# An antibody Fv against a DUF4911 domain-containing protein

An arginine sits in a loop beside an acidic helix on the target, a DUF4911 domain-containing protein from Negativicutes. In the starting Fv, CDR-H3 hydrogen-bonds to this arginine and reaches across to the helix, where CDR-H1 and CDR-H2 also make contact. All structures and binding effects here come from computational prediction, not from the bench.

Target sequence: MNEIIKLKISPKNINFFNRIMEGYEYLGVVTTLDKNAGILIISTTKDFYEDVLGIVENMPIPVIRIKSS

Starting Fv: VH: QVQLVQSGAEVKKPGSSVKVSCKASGGTSRSLIISWVRQAPGQGLEWMGRIIPVVGLTNYAQKFQGRVTITADKSTSTAYMELSSLRSEDTAVYYCARITYDLDSNSFINYMNVWGQGTAVTVSS VL: DIQMTQSPSSLSASVGDRVTITCRASQSINKALSWYQQKPGKAPKLLIYAASNLQSGVPSRFSGSGSGTDFTLTITSLQPEDFATYYCQQSLGKTYTFGQGTKVEIK

In silico complex, binder last:
Amino acid sequence: MNEIIKLKISPKNINFFNRIMEGYEYLGVVTTLDKNAGILIISTTKDFYEDVLGIVENMPIPVIRIKSS
Amino acid sequence: QVQLVQSGAEVKKPGSSVKVSCKASGGTSRSLIISWVRQAPGQGLEWMGRIIPVVGLTNYAQKFQGRVTITADKSTSTAYMELSSLRSEDTAVYYCARITYDLDSNSFINYMNVWGQGTAVTVSS
Amino acid sequence: DIQMTQSPSSLSASVGDRVTITCRASQSINKALSWYQQKPGKAPKLLIYAASNLQSGVPSRFSGSGSGTDFTLTITSLQPEDFATYYCQQSLGKTYTFGQGTKVEIK
Repeated sequence: MNEIIKLKISPKNINFFNRIMEGYEYLGVVTTLDKNAGILIISTTKDFYEDVLGIVENMPIPVIRIKSS
Repeated sequence: QVQLVQSGAEVKKPGSSVKVSCKASGGTSRSLIISWVRQAPGQGLEWMGRIIPVVGLTNYAQKFQGRVTITADKSTSTAYMELSSLRSEDTAVYYCARITYDLDSNSFINYMNVWGQGTAVTVSS
Repeated sequence: DIQMTQSPSSLSASVGDRVTITCRASQSINKALSWYQQKPGKAPKLLIYAASNLQSGVPSRFSGSGSGTDFTLTITSLQPEDFATYYCQQSLGKTYTFGQGTKVEIK
């Protein structure tokens, strides 16, 4: 896994987000960078990168994409 | 480099259903996020819905909710659009298009950069 | 669904003219706006994505601008191959919508 998607969500939604993404663990692995700020990354592959973007955009919670670099 | 090839023209009677296929080939991306867009004669483009096949997630335009079903078969890289309860107003060219996300962005920007050739569907009694 | 309104619905222009087409969204879509060109009997072709980014292979005489609700497509020196119908399309959220289209005709 060599592609990174950086996200911001409300900290109260981190557990829900992680539970949803565990159902999609074959697409990417979630790492919490800053629990208090709600900063997460998803480590994925080039094959699934766009699929993961589509999934997180359609989550039933607000998700903000942050440029990784 | 990815190409989308659609199934051939169809003539249908009112009240029936049509299922159009869209096969992806070529290119280096394995993502097959597909939109369906139609265009009635002399009219503009009308977005119908899309699918994220890896998880089966679909979204439909409100106008088509309840009549359209979009599916995909990842093993054959093929998406399908089925429209039921056909009316003469459904006479149109139906396009599939691949959705691409902007990979280096701070937003969920996406666009349809590759289109199928279109499938003419005529609904007449 | 977010409504997209294009203006004008048609226009007549000569080769070399500067052409401006506008598109208005019923609510803010930030920069989630694309422009497409369509010629009769052909599938649409992507010109501009993210409001202002030129798709690969599209001539530099095409440009896009705007953010929020108001967007503009500009052709700075109209060429014979540019006579076509142009559509804006929003891709914010879960559903997408096209504008009604703008037909650019030879004068």

Numbering runs sequentially along each chain. Binder residues and edits are labelled VH or VL, and all other residues are the target's. Each design is compared with the parent sequence, the best one so far.

## Around Arg65 and the helix edge

The first design, VH Ser107Ile with VH Phe108Ala, is predicted to bind far more loosely than the parent sequence. VH Ser107 hydrogen-bonds to Arg65 from its backbone, while VH Phe108 lies against Leu53, Val56, Glu57, Val63 and Arg65. Alanine cannot cover that largely hydrophobic patch, a plausible cause, but the design has no reliable pose to inspect.

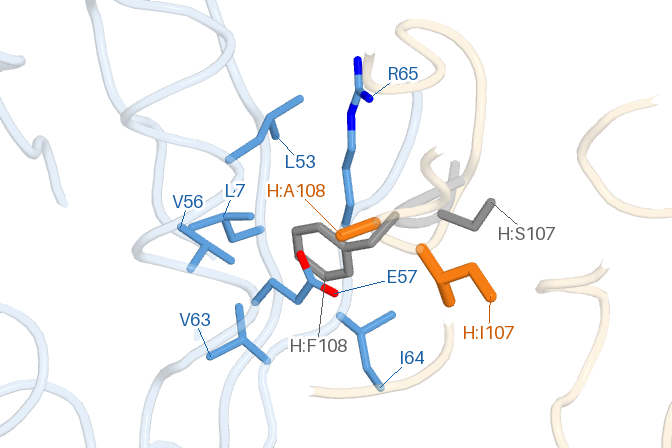
VH Phe108Ala and VH Ser107Ile near Leu53, Val56, Val63 and Arg65, with old side chains gray, new ones orange and target residues blue. Throughout, dashed lines are the polar contacts of just the one model drawn; a bond that most other predictions lack is treated as absent in the text.

Together, VH Ser29Asp, VH Asp104Tyr and VH Ser107Gln greatly weaken predicted binding. VH Ser29 only grazes Glu50, and VH Asp104 grazes Arg65 and Lys67. Adding an acid near an acid and removing one near two bases could both hurt, though no dependable pose emerges to check this.

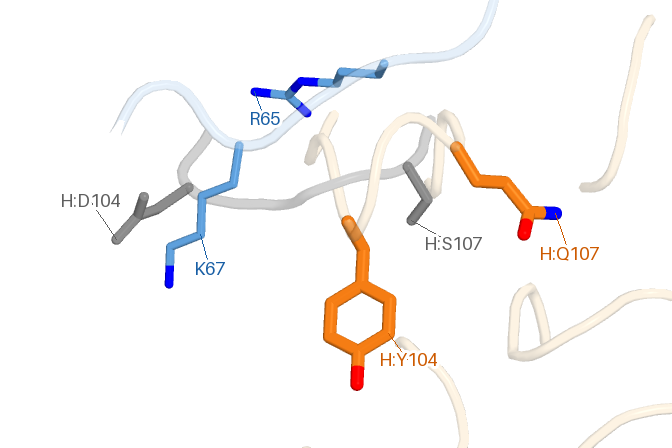
VH Ser107Gln and VH Asp104Tyr, overlaid on the parent pose near Arg65 and Lys67.

With VH Arg30Lys and VH Leu103Arg, predicted affinity improves. VH Lys30 stays against Asp47 but loses the salt bridge. VH Arg103 keeps leucine's contact with Tyr49 and adds a salt bridge to Glu3, which may explain the gain. Both edits enter the parent sequence.

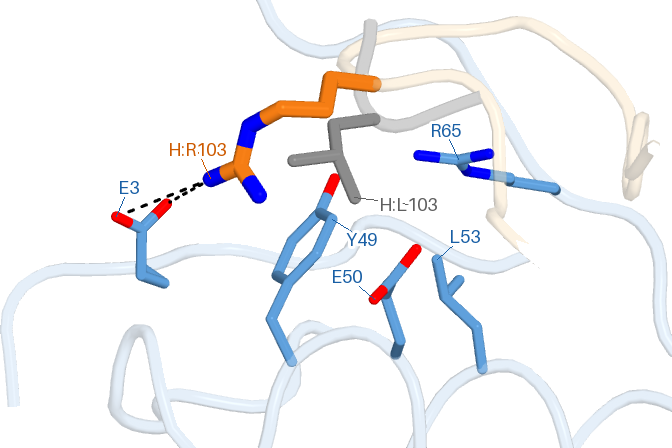
VH Leu103Arg with Glu3, Tyr49 and Arg65.

## Along the acidic helix

VH Leu57Gln with VH Arg98Phe is expected to bind less tightly. The glutamine only brushes Asn58, where leucine packed, and the phenylalanine gives up a salt bridge to Glu50. VH Arg50 also loses its hydrogen bond to Asn58. Either edit could be responsible.

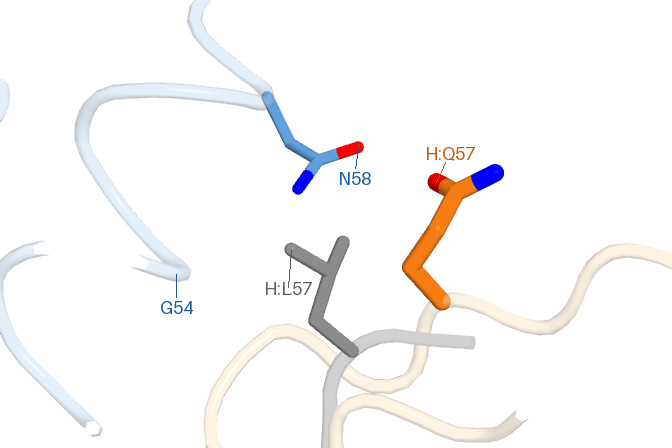
VH Leu57Gln beside Gly54 and Asn58.

The effect of VL Gly93Arg and VL Tyr96Phe is to weaken modelled binding. VL Arg93 merely grazes Glu57, as glycine did, and VL position 96 makes no lasting contact with either ring. VH Tyr101 loses its backbone hydrogen bond to Glu50, so the cost may be indirect.

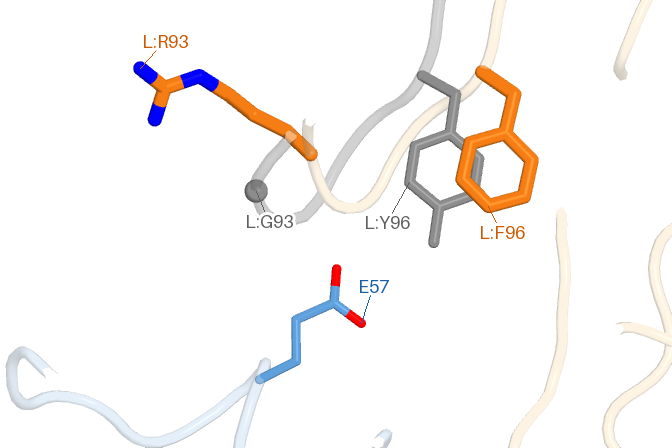
VL Gly93Arg and VL Tyr96Phe, shown with Glu57.

For VH Thr100Arg with VH Asn106Asp, computed affinity rises. Threonine hardly reached Glu50, whereas arginine packs against it and forms a salt bridge. VH Asp106 still only skims Arg65, Ile66 and Lys67, but its charge suits that basic loop. Elsewhere, VH Arg50 trades Asn58 for a salt bridge with Glu57. Better charge matching is a reasonable inference, and both edits carry forward.

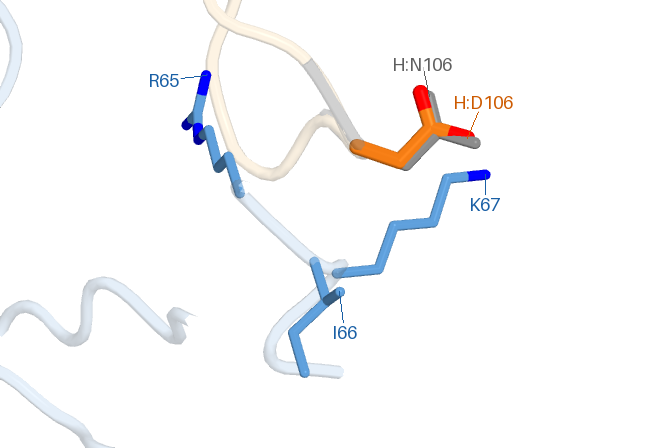
VH Asn106Asp near Arg65, Ile66 and Lys67.

Combining VH Tyr101Glu, VH Ser105Asn and VH Asp106Pro gives much looser predicted binding, with no trustworthy pose. VH Tyr101 lies across Glu50, Leu53, Gly54 and Glu57 and hydrogen-bonds to both glutamates, so an acid here probably meets repulsion. The other edits may disturb the turn where the backbone of VH Ser105 holds Arg65.

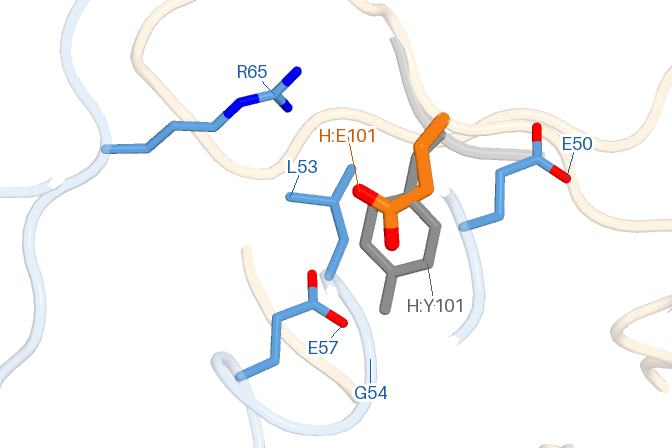
VH Tyr101Glu among Glu50, Leu53, Gly54 and Glu57.

VH Ser29Ile, VH Val55Leu and VH Asn110Pro sharply weaken modelled binding. VH Val55 rests on Tyr24 and Ile55, but the longer leucine meets Asn58 instead, and VH Ile52 loses Asp51 and Gly54. The other two positions lose only faint contacts. CDR-H2 appears displaced, whether by the leucine or by the edits in neighbouring loops.

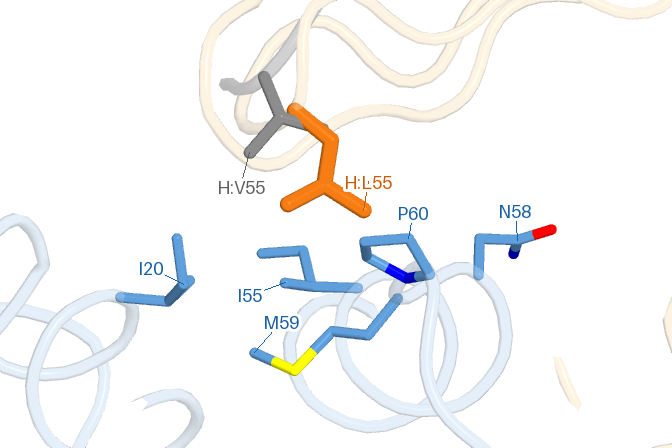
VH Val55Leu near Ile55 and Asn58, with the parent binder overlaid on the new pose.

With VH Arg100Lys, VH Ser107Gln and VL Gly93Asn, predicted affinity is essentially unaltered, and the parent sequence stays. The lysine scarcely reaches Glu50, suggesting that this salt bridge is dispensable. VL Asn93 still just grazes Glu57. VH Gln107 keeps the backbone bond to Arg65, so this glutamine alone is unlikely to explain the second design's result.

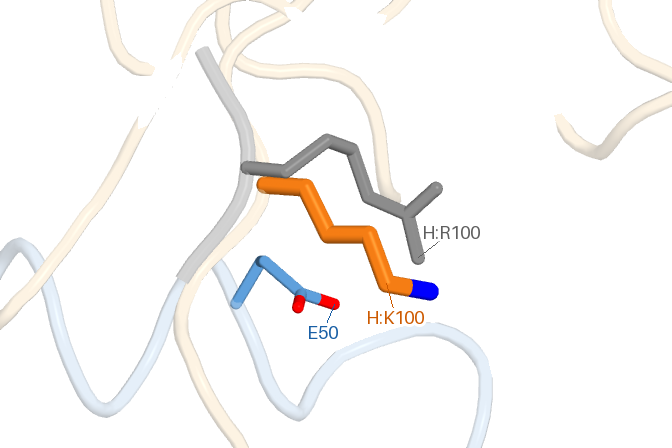
VH Arg100Lys beside Glu50.

VH Arg50Val with VH Tyr101Gln is expected to bind far more weakly and yields no reliable pose. Valine cannot replace the salt bridge to Glu57, and glutamine lacks the ring that covers Leu53 and Gly54. Both edits remove partners of Glu57, so their effects cannot be separated.

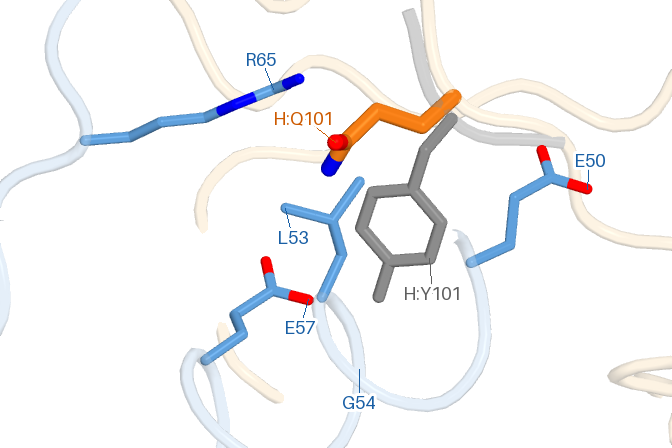
VH Tyr101Gln, overlaid on the parent pose near Leu53, Gly54 and Glu57.

## The C-terminal loop and the flanks of the site

The pair VH Arg103Ile and VH Asp104Lys weakens computed binding. Isoleucine contacts Tyr49 and bonds to Arg65 from its backbone, but cannot pair with Glu3. Lysine loses aspartate's hydrogen bonds to Tyr49, Ser68 and Ser69, and brings positive charge near Arg65 and Lys67, which is probably unfavorable.

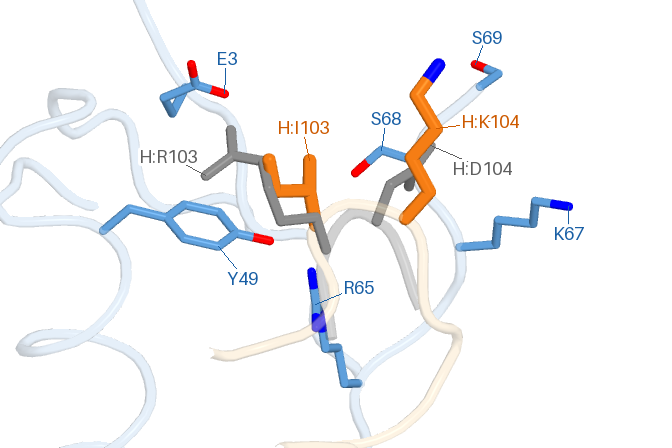
VH Asp104Lys and VH Arg103Ile with Glu3, Arg65, Lys67, Ser68 and Ser69.

For VH Ser31Pro with VH Asn59Asp, predicted affinity falls. Proline loses serine's hydrogen bond to Asp51, although VH Lys30 gains a salt bridge there. VH Asp59 keeps the bond to Asn58 but adds negative charge beside an acidic helix. Either change could account for the drop.

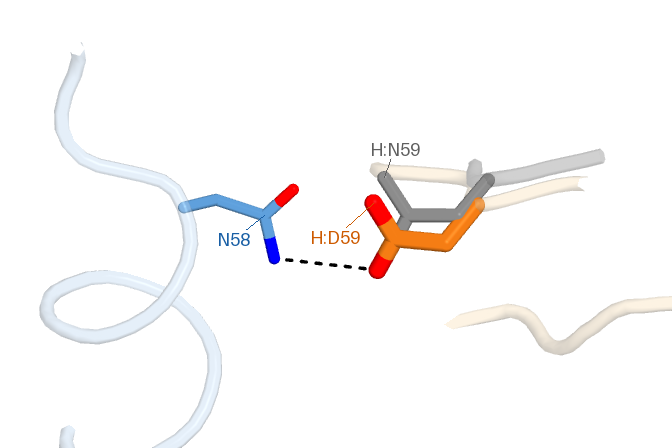
VH Asn59Asp beside Asn58.

## The Leu53 patch and its surrounding loops

VH Tyr101Ile with VH Phe108Tyr is modelled as a looser binder. Isoleucine keeps Leu53 and the backbone bond to Glu50, but loses Gly54 and Glu57. VH Tyr108 gains a hydrogen bond to the backbone of Val63, yet no longer packs against Leu53 or Val63. The new bond apparently does not repay the lost coverage.

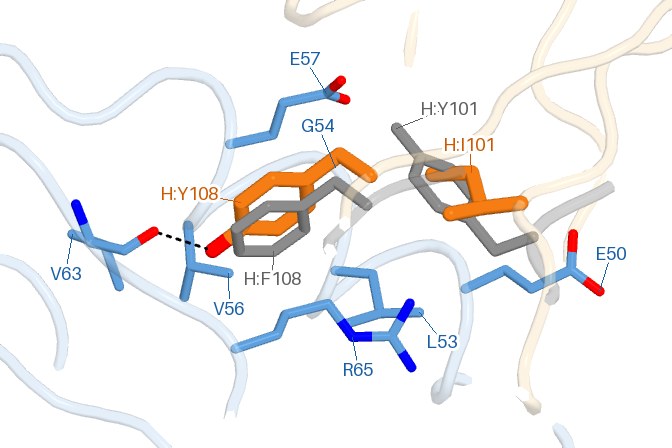
VH Phe108Tyr and VH Tyr101Ile around Leu53, Glu57 and Val63.

Jointly, VH Pro53Met, VH Ile99Leu and VH Asn110Ser strengthen predicted binding. None makes a firm contact: VH Leu99 grazes Glu50 as isoleucine did, and the other two hold nothing steadily. Elsewhere, VH Ile52 and VH Leu57 gain Ile55 and VL Lys94 bonds to the backbone of Asn58, while VH Arg98 loses Glu50. The loops may simply settle better. All three edits join the parent sequence.

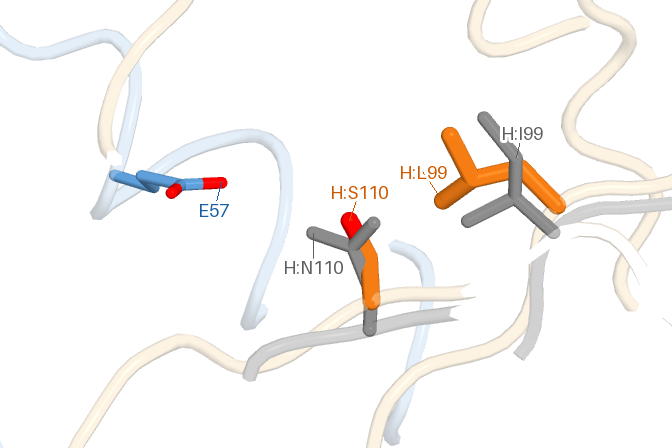
VH Ile99Leu and VH Asn110Ser, shown with Glu57.

With VH Asn59Ala and VH Arg103Asn, expected affinity is about the same, so neither is kept. Alanine drops the hydrogen bond to Asn58, and asparagine loses Glu3 while only brushing Tyr49 and Arg65. These contacts therefore look optional here, which cautions against crediting the third design's gain to the Glu3 salt bridge alone.

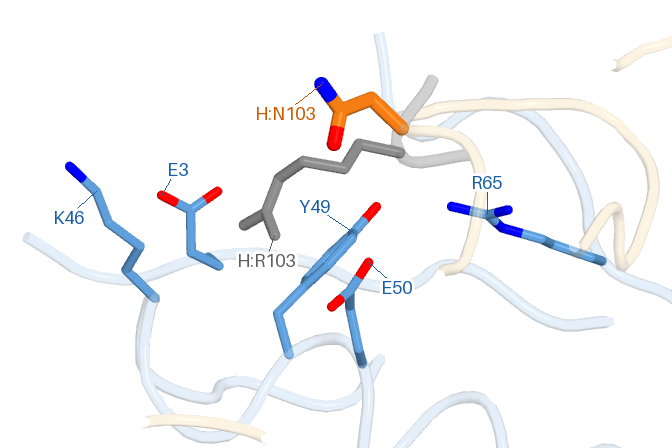
VH Arg103Asn near Glu3, Tyr49 and Arg65.

VH Asp102Gly with VH Ser105Gly is predicted to bind more loosely. VH Gly102 retains the backbone bond to Arg65, but VH Gly105 loses its own and just grazes Lys67. Two glycines probably make the loop too flexible to present its backbone well.

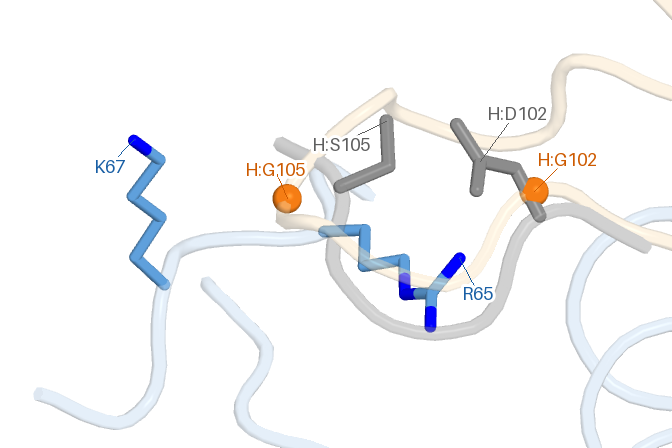
VH Ser105Gly and VH Asp102Gly near Arg65 and Lys67.

VH Leu57Met and VH Arg100Leu leave modelled binding about where it is, and the parent sequence stands. Methionine rests on Ile55 and Asn58 just as leucine does. VH Leu100 packs against Glu50 without a salt bridge, again suggesting that charge is not required at this position.

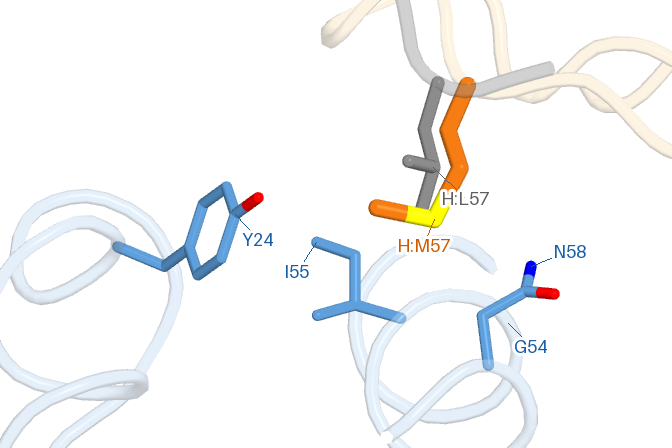
VH Leu57Met beside Ile55 and Asn58.

For VH Ile33Val with VH Phe108Trp, computed affinity declines. Valine packs against Glu50, which isoleucine only grazed. Tryptophan keeps all of phenylalanine's partners and adds a bond to the backbone of Val63. These local contacts do not explain the decline, though VH Ile52 loses Ile55 and VL Lys94 loses its bond to Asn58, perhaps because the larger ring shifts the Fv.

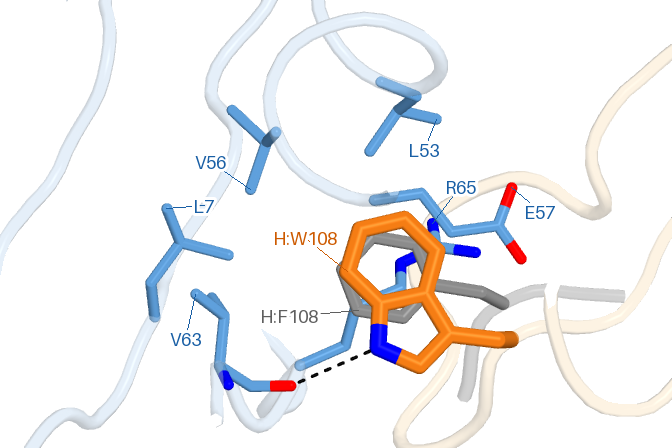
VH Phe108Trp against Leu53, Val56, Val63 and Arg65.

## The whole interface

The best design carries VH Arg30Lys, VH Pro53Met, VH Ile99Leu, VH Thr100Arg, VH Leu103Arg, VH Asn106Asp and VH Asn110Ser. It is predicted to bind far better than the starting Fv, with a confidently modelled interface.

Final Fv: VH: QVQLVQSGAEVKKPGSSVKVSCKASGGTSKSLIISWVRQAPGQGLEWMGRIIMVVGLTNYAQKFQGRVTITADKSTSTAYMELSSLRSEDTAVYYCARLRYDRDSDSFISYMNVWGQGTAVTVSS VL: DIQMTQSPSSLSASVGDRVTITCRASQSINKALSWYQQKPGKAPKLLIYAASNLQSGVPSRFSGSGSGTDFTLTITSLQPEDFATYYCQQSLGKTYTFGQGTKVEIK

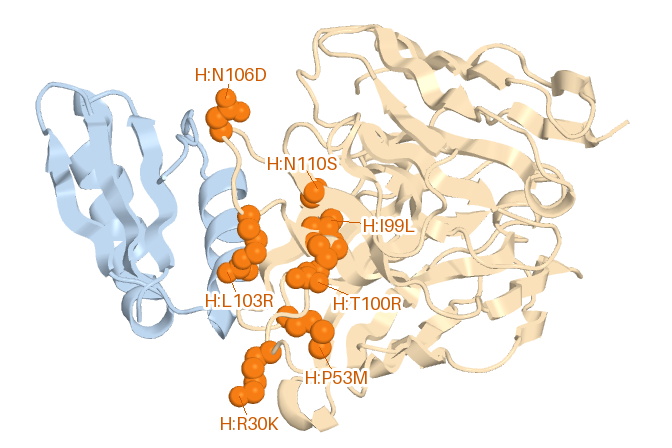
The final complex, with the target pale blue, the binder pale orange and side chains that differ from the start as orange spheres.

The predictions favor an aromatic core, with VH Tyr101 across Leu53 and Gly54 and VH Phe108 on the Leu53, Val56 and Val63 patch. Every design replacing either fares worse, though always alongside other edits. They also favor a CDR-H3 that holds Arg65 through the backbone of VH positions 102, 103, 105 and 107, with aspartates at VH 104 and 106 near the basic loop.

On the helix, the preferred arrangement has compact hydrophobic side chains at VH 52, 54 and 55, leucine or methionine at VH 57, and VH Ser31 bonding to Asp51. Arginines at VH 100 and 103 suit the nearby glutamates, but both appear replaceable.

The predictions argue against new acids facing the helix, positive charge beside Arg65 and Lys67, paired glycines in CDR-H3, and enlarging a well-fitted ring for the sake of an extra hydrogen bond.